Substitutions in a nanobody against MJ1399

The target was the UPF0200 protein MJ1399 from Methanocaldococcus jannaschii: MLLIGITGMPGAGKSSAYEIAKKYNLPIVSMGDVVRYETKKRGLELTPENVGNTAIKLREEFGNEAIAVACLKYIEENLKDKEIVIVEGIRSLYEVNYFRKHKPLVLIAIHSSPLTRFERLKKRGREDDSANWEVFVERDLRELGFSIGHAIALADFVVVNEKSFEDCLNQLDNILQEILNNLEKYKKYNFIYETLR

The starting binder was a nanobody of 117 residues: EVQLVESGGGLVQPGRSLTLSCAASGFTVSRYFMGWYRQAPGKQRELVAAIWGGDTDYADSVKGRFTISRDNAKNSIYLQMNSLRPEDTALYYCAADIDGDPWDYYWGQGTQVTVSS

Structure prediction before any mutation:
Amino acid sequence: MLLIGITGMPGAGKSSAYEIAKKYNLPIVSMGDVVRYETKKRGLELTPENVGNTAIKLREEFGNEAIAVACLKYIEENLKDKEIVIVEGIRSLYEVNYFRKHKPLVLIAIHSSPLTRFERLKKRGREDDSANWEVFVERDLRELGFSIGHAIALADFVVVNEKSFEDCLNQLDNILQEILNNLEKYKKYNFIYETLR
Amino acid sequence: EVQLVESGGGLVQPGRSLTLSCAASGFTVSRYFMGWYRQAPGKQRELVAAIWGGDTDYADSVKGRFTISRDNAKNSIYLQMNSLRPEDTALYYCAADIDGDPWDYYWGQGTQVTVSS
């Protein structure tokens, strides 16, 4: 089984991963949904606050790769017969390293500049404090503090999403064609970068 | 471009029913966590109902009265609201978690539901 991981800062355009999964008829697993199943299992309502706090508690209890551990367990229990699985919402190098200890993984980063991502978040119709620049920066720094920047910098492919949604999809499509046409090359992608030293 | 468009709100008498609709574009509803949230004047936005994968979840105040559903062919989610009460009066929002960040949901503009005699 080859994993295709999708990472990117909030607002970078991760919805494009689902459209590519649909086009190629590939299974896709959301890391966020893994946290929601845990939140519900803990008897909590699926509010943004409860889901976010559950993610923190999972990392405190089971380590920085905790969500990847649960995600891989789901894949092995429900998708074991699949040759390729897309994993959307990888948020750290800890998670990349955990996946690569068990399955080959090709990592795709979807990148948009901070200003582009901020303008997209403002256009979502938000009227709360999360629409201001200072809140946006604090959220980005929190994600960077959890090692998403290392995952993005060490990605095998990068999509630059500064134009249209169609342009983003075309870049992803070219990457998927490259991966699918060279599966034996990418099934050897188990290289691990250590996050300590 | 991701868009969420709510419809079906209105003025209704207590004990009546309404169906809210949320049409999505720019993503496939079957792939994402989606929910209905509501905000009464001077109150915080609160969860009403959520749907993801094959699972649903409801706020305690609406259990047995409200039903969330999904129509993948129309790329839409719905909220069937039965036995409406004055306390259900609020602006109802459709939301989707596309980025997997609990603070960065996509939100619609909302549809007003008013329950009064």

Residues are numbered sequentially along each chain, not by an antibody scheme. At the start, the binder's CDR1 loop lay against target S15, Y18 and E19, while CDR2 met target Y37, K40 and L46. The aspartate-rich CDR3 reached target G11 and K14 and formed salt bridges with target R36, R124 and R139. All structures and binding effects described here were computed, not measured.

Step 1. Here is what G100D in CDR3 did to the starting binder: it lowered predicted affinity. The glycine had only grazed target K14 and R91. The aspartate made a backbone hydrogen bond to R91 but pressed against target E88, and the binder shifted. Repulsion between the two carboxylates was a likely cause.

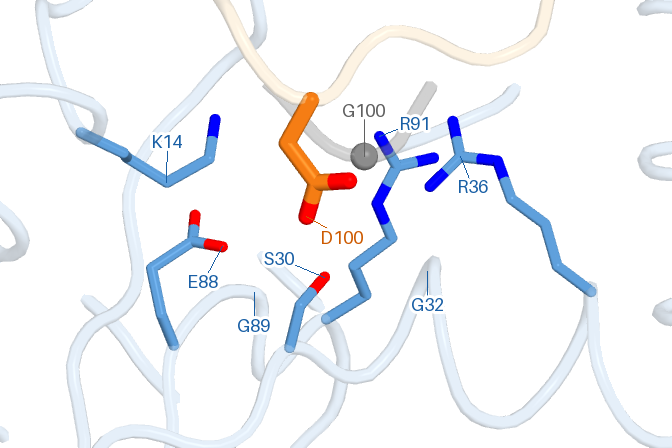
G100D near target E88 and R91, with the old side chain gray, the new one orange and target residues blue. In every panel, a dashed line is a polar contact in that particular model; the text follows the consensus of the predictions, so the two can differ.

Step 2. With P102Y in CDR3, predicted binding held about level. The proline had rested on target P48 and V51, whereas the tyrosine spanned target V51, G52, A55 and R91 and hydrogen-bonded to R91. Losses elsewhere, including binder I98 against target S15, may have offset the broader contact. The starting binder remained the best design so far.

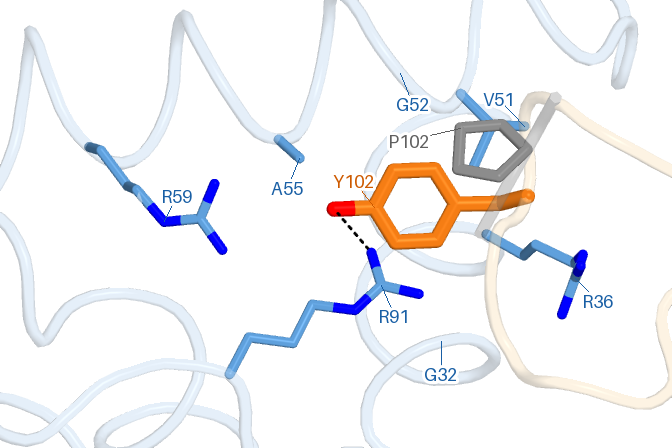
P102Y with target V51, G52, A55 and R91.

Step 3. The affinity of the variant combining Y32S and P102Y was estimated to be higher than that of the starting binder. In CDR1, the serine gave up the old ring's contacts with target S15 and Y18. Binder Y102 lay against target G32, V35, V51, G52, A55 and R91 and hydrogen-bonded to target R59. Since P102Y alone had been neutral, Y32S appeared to matter, perhaps by letting CDR3 settle differently. Both substitutions were kept.

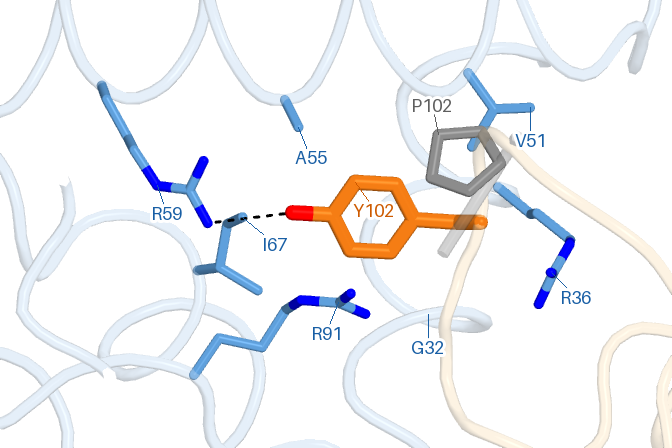
P102Y with target G32, V51, A55, R59 and R91.

Step 4. Together, R31W in CDR1 and Y105I in CDR3 lowered predicted affinity. The arginine had touched target Y18 and I28 and hydrogen-bonded to the backbone of target L26; the tryptophan only leaned on target P27 and I28. The isoleucine preserved the contact with target P48. The lost hydrogen bond may have counted, but neither substitution was tested alone, and both were dropped.

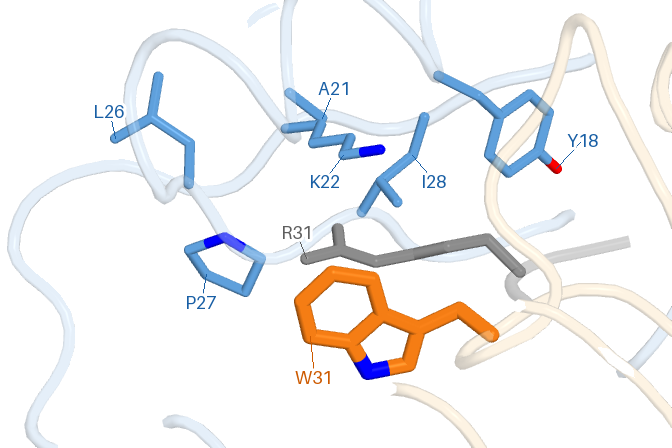
R31W with target Y18, L26, P27 and I28.

Step 5. Next came W103F in CDR3: predicted binding improved slightly. The tryptophan had contacted target P48, G52, R91 and E143, and the smaller phenylalanine retained only G52. These contacts did not explain the small gain. W103F was carried forward with Y32S and P102Y.

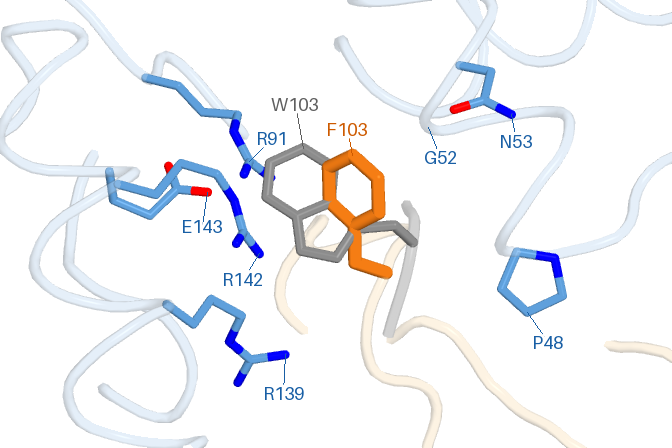
W103F with target P48, G52, R91 and E143.

Step 6. The affinity of the variant with F27R and D97S was estimated to be lower than that of the best design so far. In CDR1, the arginine replaced a glancing contact at target E19 with a hydrogen bond to target S15 and packing against target F165. In CDR3, the serine reduced a salt bridge with target R36 to a hydrogen bond. Losing that charge pair was a plausible but untested cause, and neither substitution was kept.

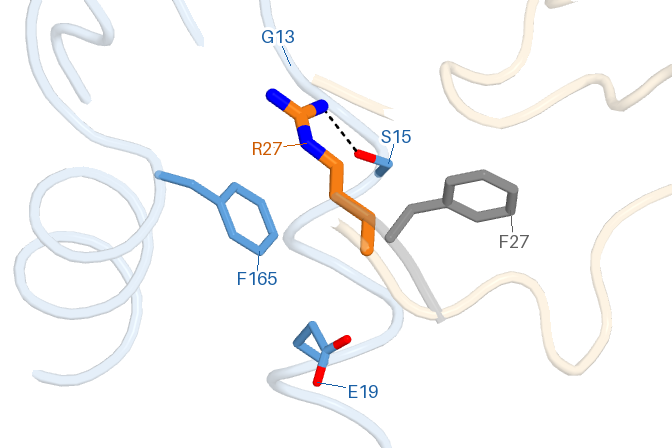
F27R with target S15, E19 and F165.

Step 7. Here is what F27N and T28Y in CDR1 did: they raised predicted affinity. The asparagine reached target F165, whereas the phenylalanine had hardly engaged the target. The tyrosine traded the threonine's hydrogen bond to target E19 for one to target N161, and lay across target G13, S15, S16 and F165. A broad ring with a polar tip seemed to suit this mixed surface, although the gain belonged to the pair. Both joined the best design so far.

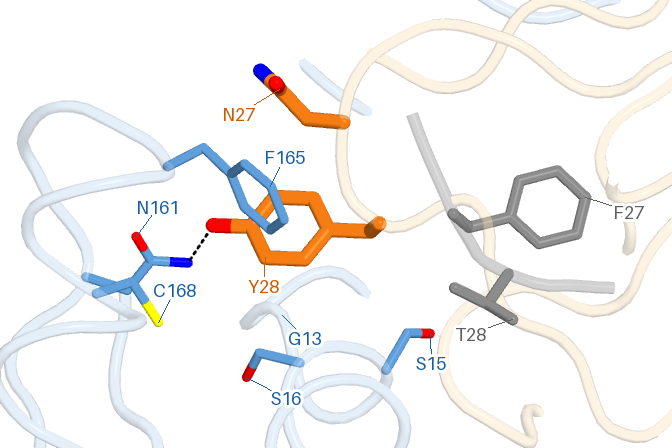
T28Y and F27N near target S16, N161 and F165, with the old binder laid onto the new pose.

Step 8. G100D was tried again on this new background: predicted binding worsened greatly. The aspartate kept the glycine's backbone hydrogen bond to target R91, and added hydrogen bonds to target S30 and G32 and a salt bridge with target R36. However, it again approached target E88, and binder Y28 lost its contacts with target S16, N161 and F165. The added bonds apparently could not pay for placing an acid here, and the glycine stayed.

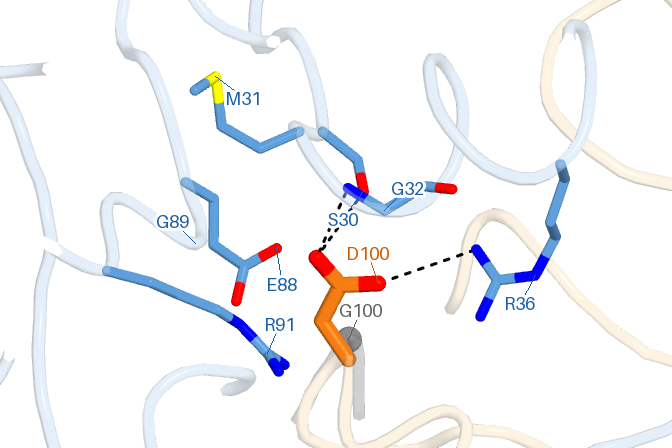
G100D with target S30, G32, R36, E88 and R91.

Step 9. With V29H and S30Y in CDR1, affinity was estimated to be close to that of the best design so far. Unlike the valine, which had no stable contact, the histidine met target G13, S15 and F165 and hydrogen-bonded to S15. The tyrosine stayed on target Y18 but lost the serine's hydrogen bond to target E19, while binder Y28 left target S16 and N161. Gains and losses seemed to cancel, and the pair was not adopted.

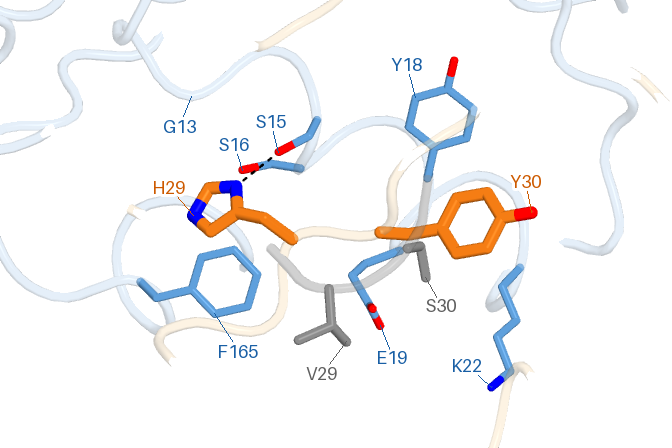
S30Y and V29H with target S15, Y18, E19 and F165.

Step 10. Combining the reversion N27F with G100D sharply lowered predicted affinity. The phenylalanine lost the asparagine's contact with target F165 and found no lasting replacement. The aspartate paired with target R36 but once more sat near target E88. Since G100D alone had been very costly, it could have accounted for this loss. Both were discarded.

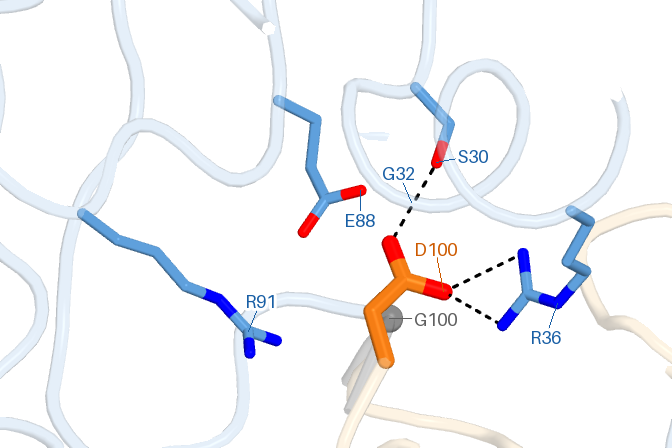
G100D with target S30, R36, E88 and R91.

Step 11. When F103Y added a hydroxyl in CDR3, predicted binding worsened. The phenylalanine had rested against target G52, I56 and R142. The tyrosine kept G52 but exchanged the others for target A55 and a hydrogen bond to target R59, and binder Y28 lost several contacts. The hydroxyl may have drawn the ring out of a better position, so binder F103 stayed.

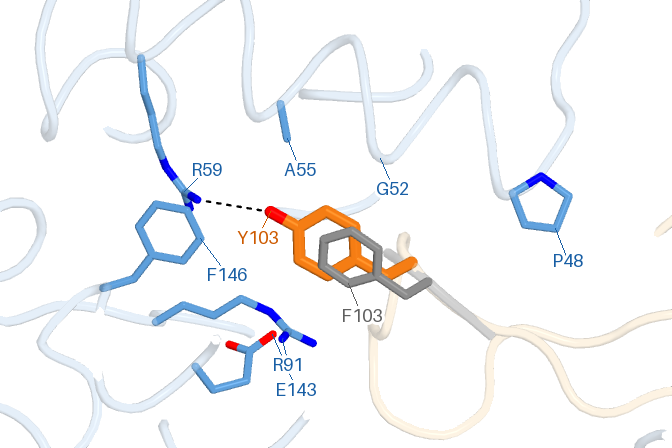
F103Y with target G52, A55 and R59.

Step 12. The affinity of the variant with Y28T and G100D was estimated to be lower than that of the best design so far. The threonine contacted target Y18 and E19 in place of the tyrosine's patch around target F165. The aspartate hydrogen-bonded to target S30, M31 and G32 but crowded target E88, and the binder moved. The contacts did not show why this pair cost less than G100D alone. Neither was retained.

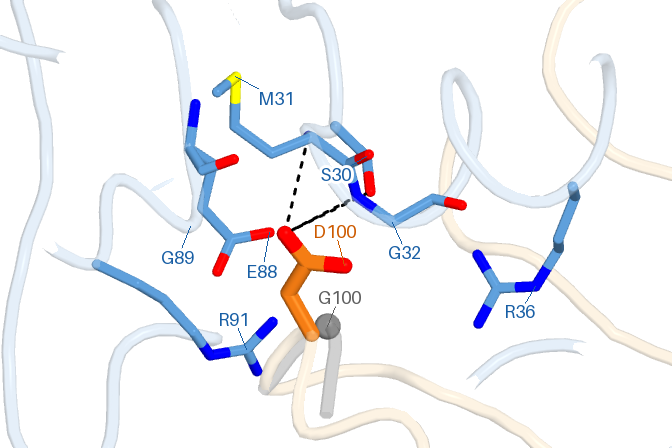
G100D with target S30, M31, G32 and E88.

Step 13. Here is what D57Q in CDR2 did: it greatly lowered predicted affinity. The aspartate had lain against target K40 and L46. The glutamine left K40, touched target E45 and hydrogen-bonded to the backbone of target L44 and L46. Removing a negative charge beside the lysine may have hurt, though CDR1 contacts were also lost. The aspartate was kept.

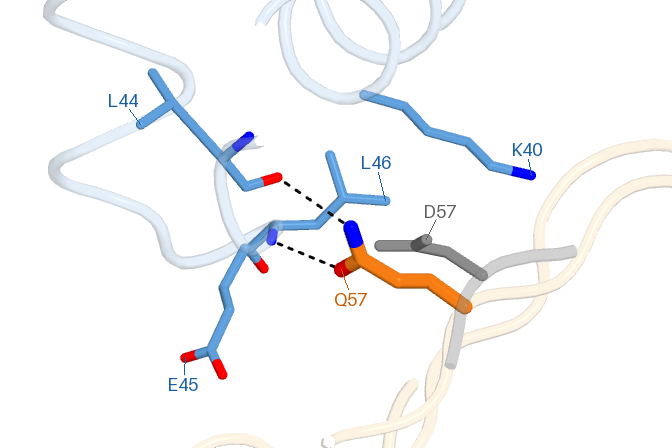
D57Q with target K40, L44, E45 and L46.

Step 14. S30P in CDR1 came together with I98E in CDR3: predicted binding worsened. The proline only brushed target Y18 and E19, lacking the serine's hydrogen bond to E19. The glutamate left the isoleucine's hydrophobic partner, target L121, for target R124, without forming a salt bridge. Either change could have been responsible, and both were set aside.

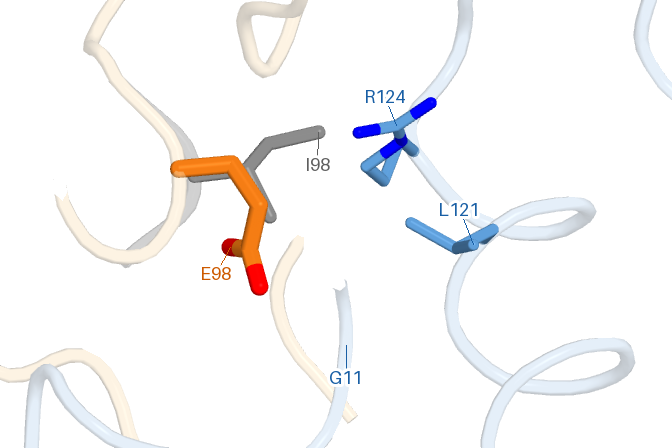
I98E with target G11, L121 and R124.

Step 15. The Y102R variant's affinity was estimated to be far lower than that of the best design so far. The tyrosine had covered target G32, V35, V51 and A55 and hydrogen-bonded to target R91. The arginine formed a salt bridge with target E143 but came near the positive charges of target K14, R91 and R139, and the binder shifted. Lost nonpolar packing and repulsion probably both contributed, and the tyrosine stayed.

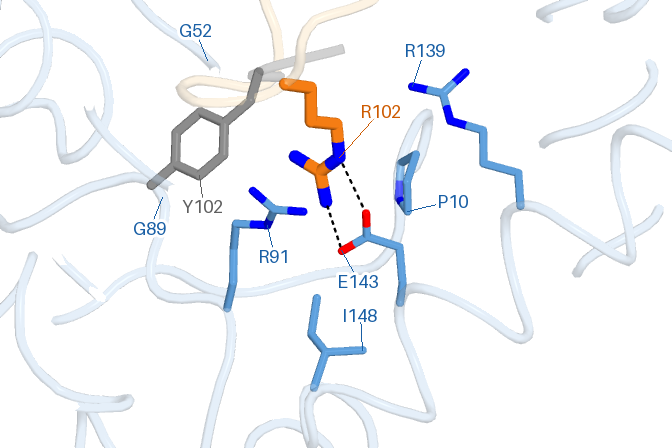
Y102R with target R91, R139 and E143.

Step 16. Together, D99Q and F103S in CDR3 greatly lowered predicted affinity. The aspartate had hydrogen-bonded along the target backbone from G11 to S15, a glycine-rich stretch of a kind that often cradles anions. The glutamine kept only part of that network. The serine replaced the phenylalanine's packing with a hydrogen bond to target R139, and the binder changed position. The two effects could not be separated, and neither substitution was kept.

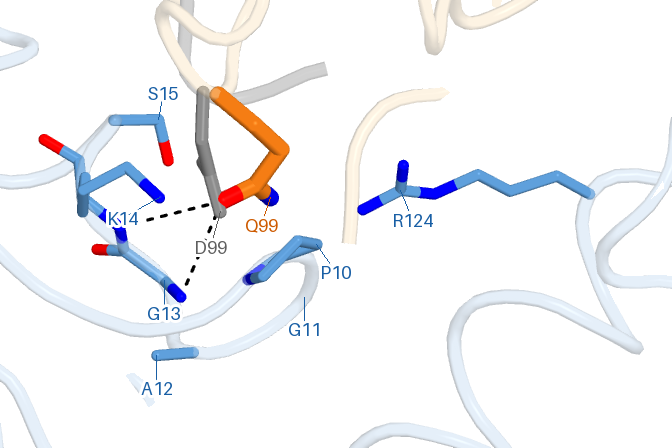
D99Q with target G11, A12, G13, K14, S15 and R124.

The best design overall came from step 7 and carried F27N, T28Y, Y32S, P102Y and W103F. It was predicted to bind far better than the start, with moderate confidence in the modelled interface. Its sequence was: EVQLVESGGGLVQPGRSLTLSCAASGNYVSRSFMGWYRQAPGKQRELVAAIWGGDTDYADSVKGRFTISRDNAKNSIYLQMNSLRPEDTALYYCAADIDGDYFDYYWGQGTQVTVSS

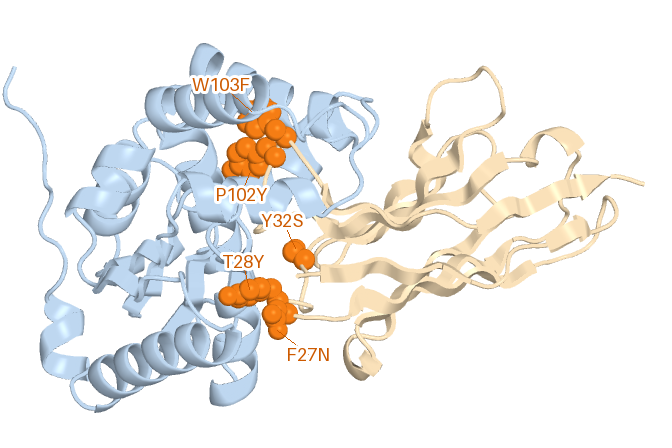
The final complex, with the target pale blue, the binder pale orange and the side chains that differ from the start as orange spheres.

Against this target, the predictions favored a CDR3 with precisely placed acids: binder D97 beside target R36, binder D99 along the target backbone from G11 to S15, and binder D104 among target R124, R126 and R139. They also favored aromatic packing, with tyrosine at binder position 102 over target V35, V51 and A55, and phenylalanine at binder position 103, narrowly ahead of tryptophan. In CDR1 they preferred a small serine at position 32, at least alongside binder Y102, and the pair N27 and Y28 against target F165. In CDR2 they preferred aspartate at position 57, beside target K40.

The predictions argued against replacing binder G100 with an acid next to target E88, placing a positive charge at binder position 102, or adding a hydroxyl to binder F103. New hydrogen bonds and salt bridges often accompanied weaker predicted binding, so the favored side chains were those that also suited the neighboring charges and left the main contacts in place.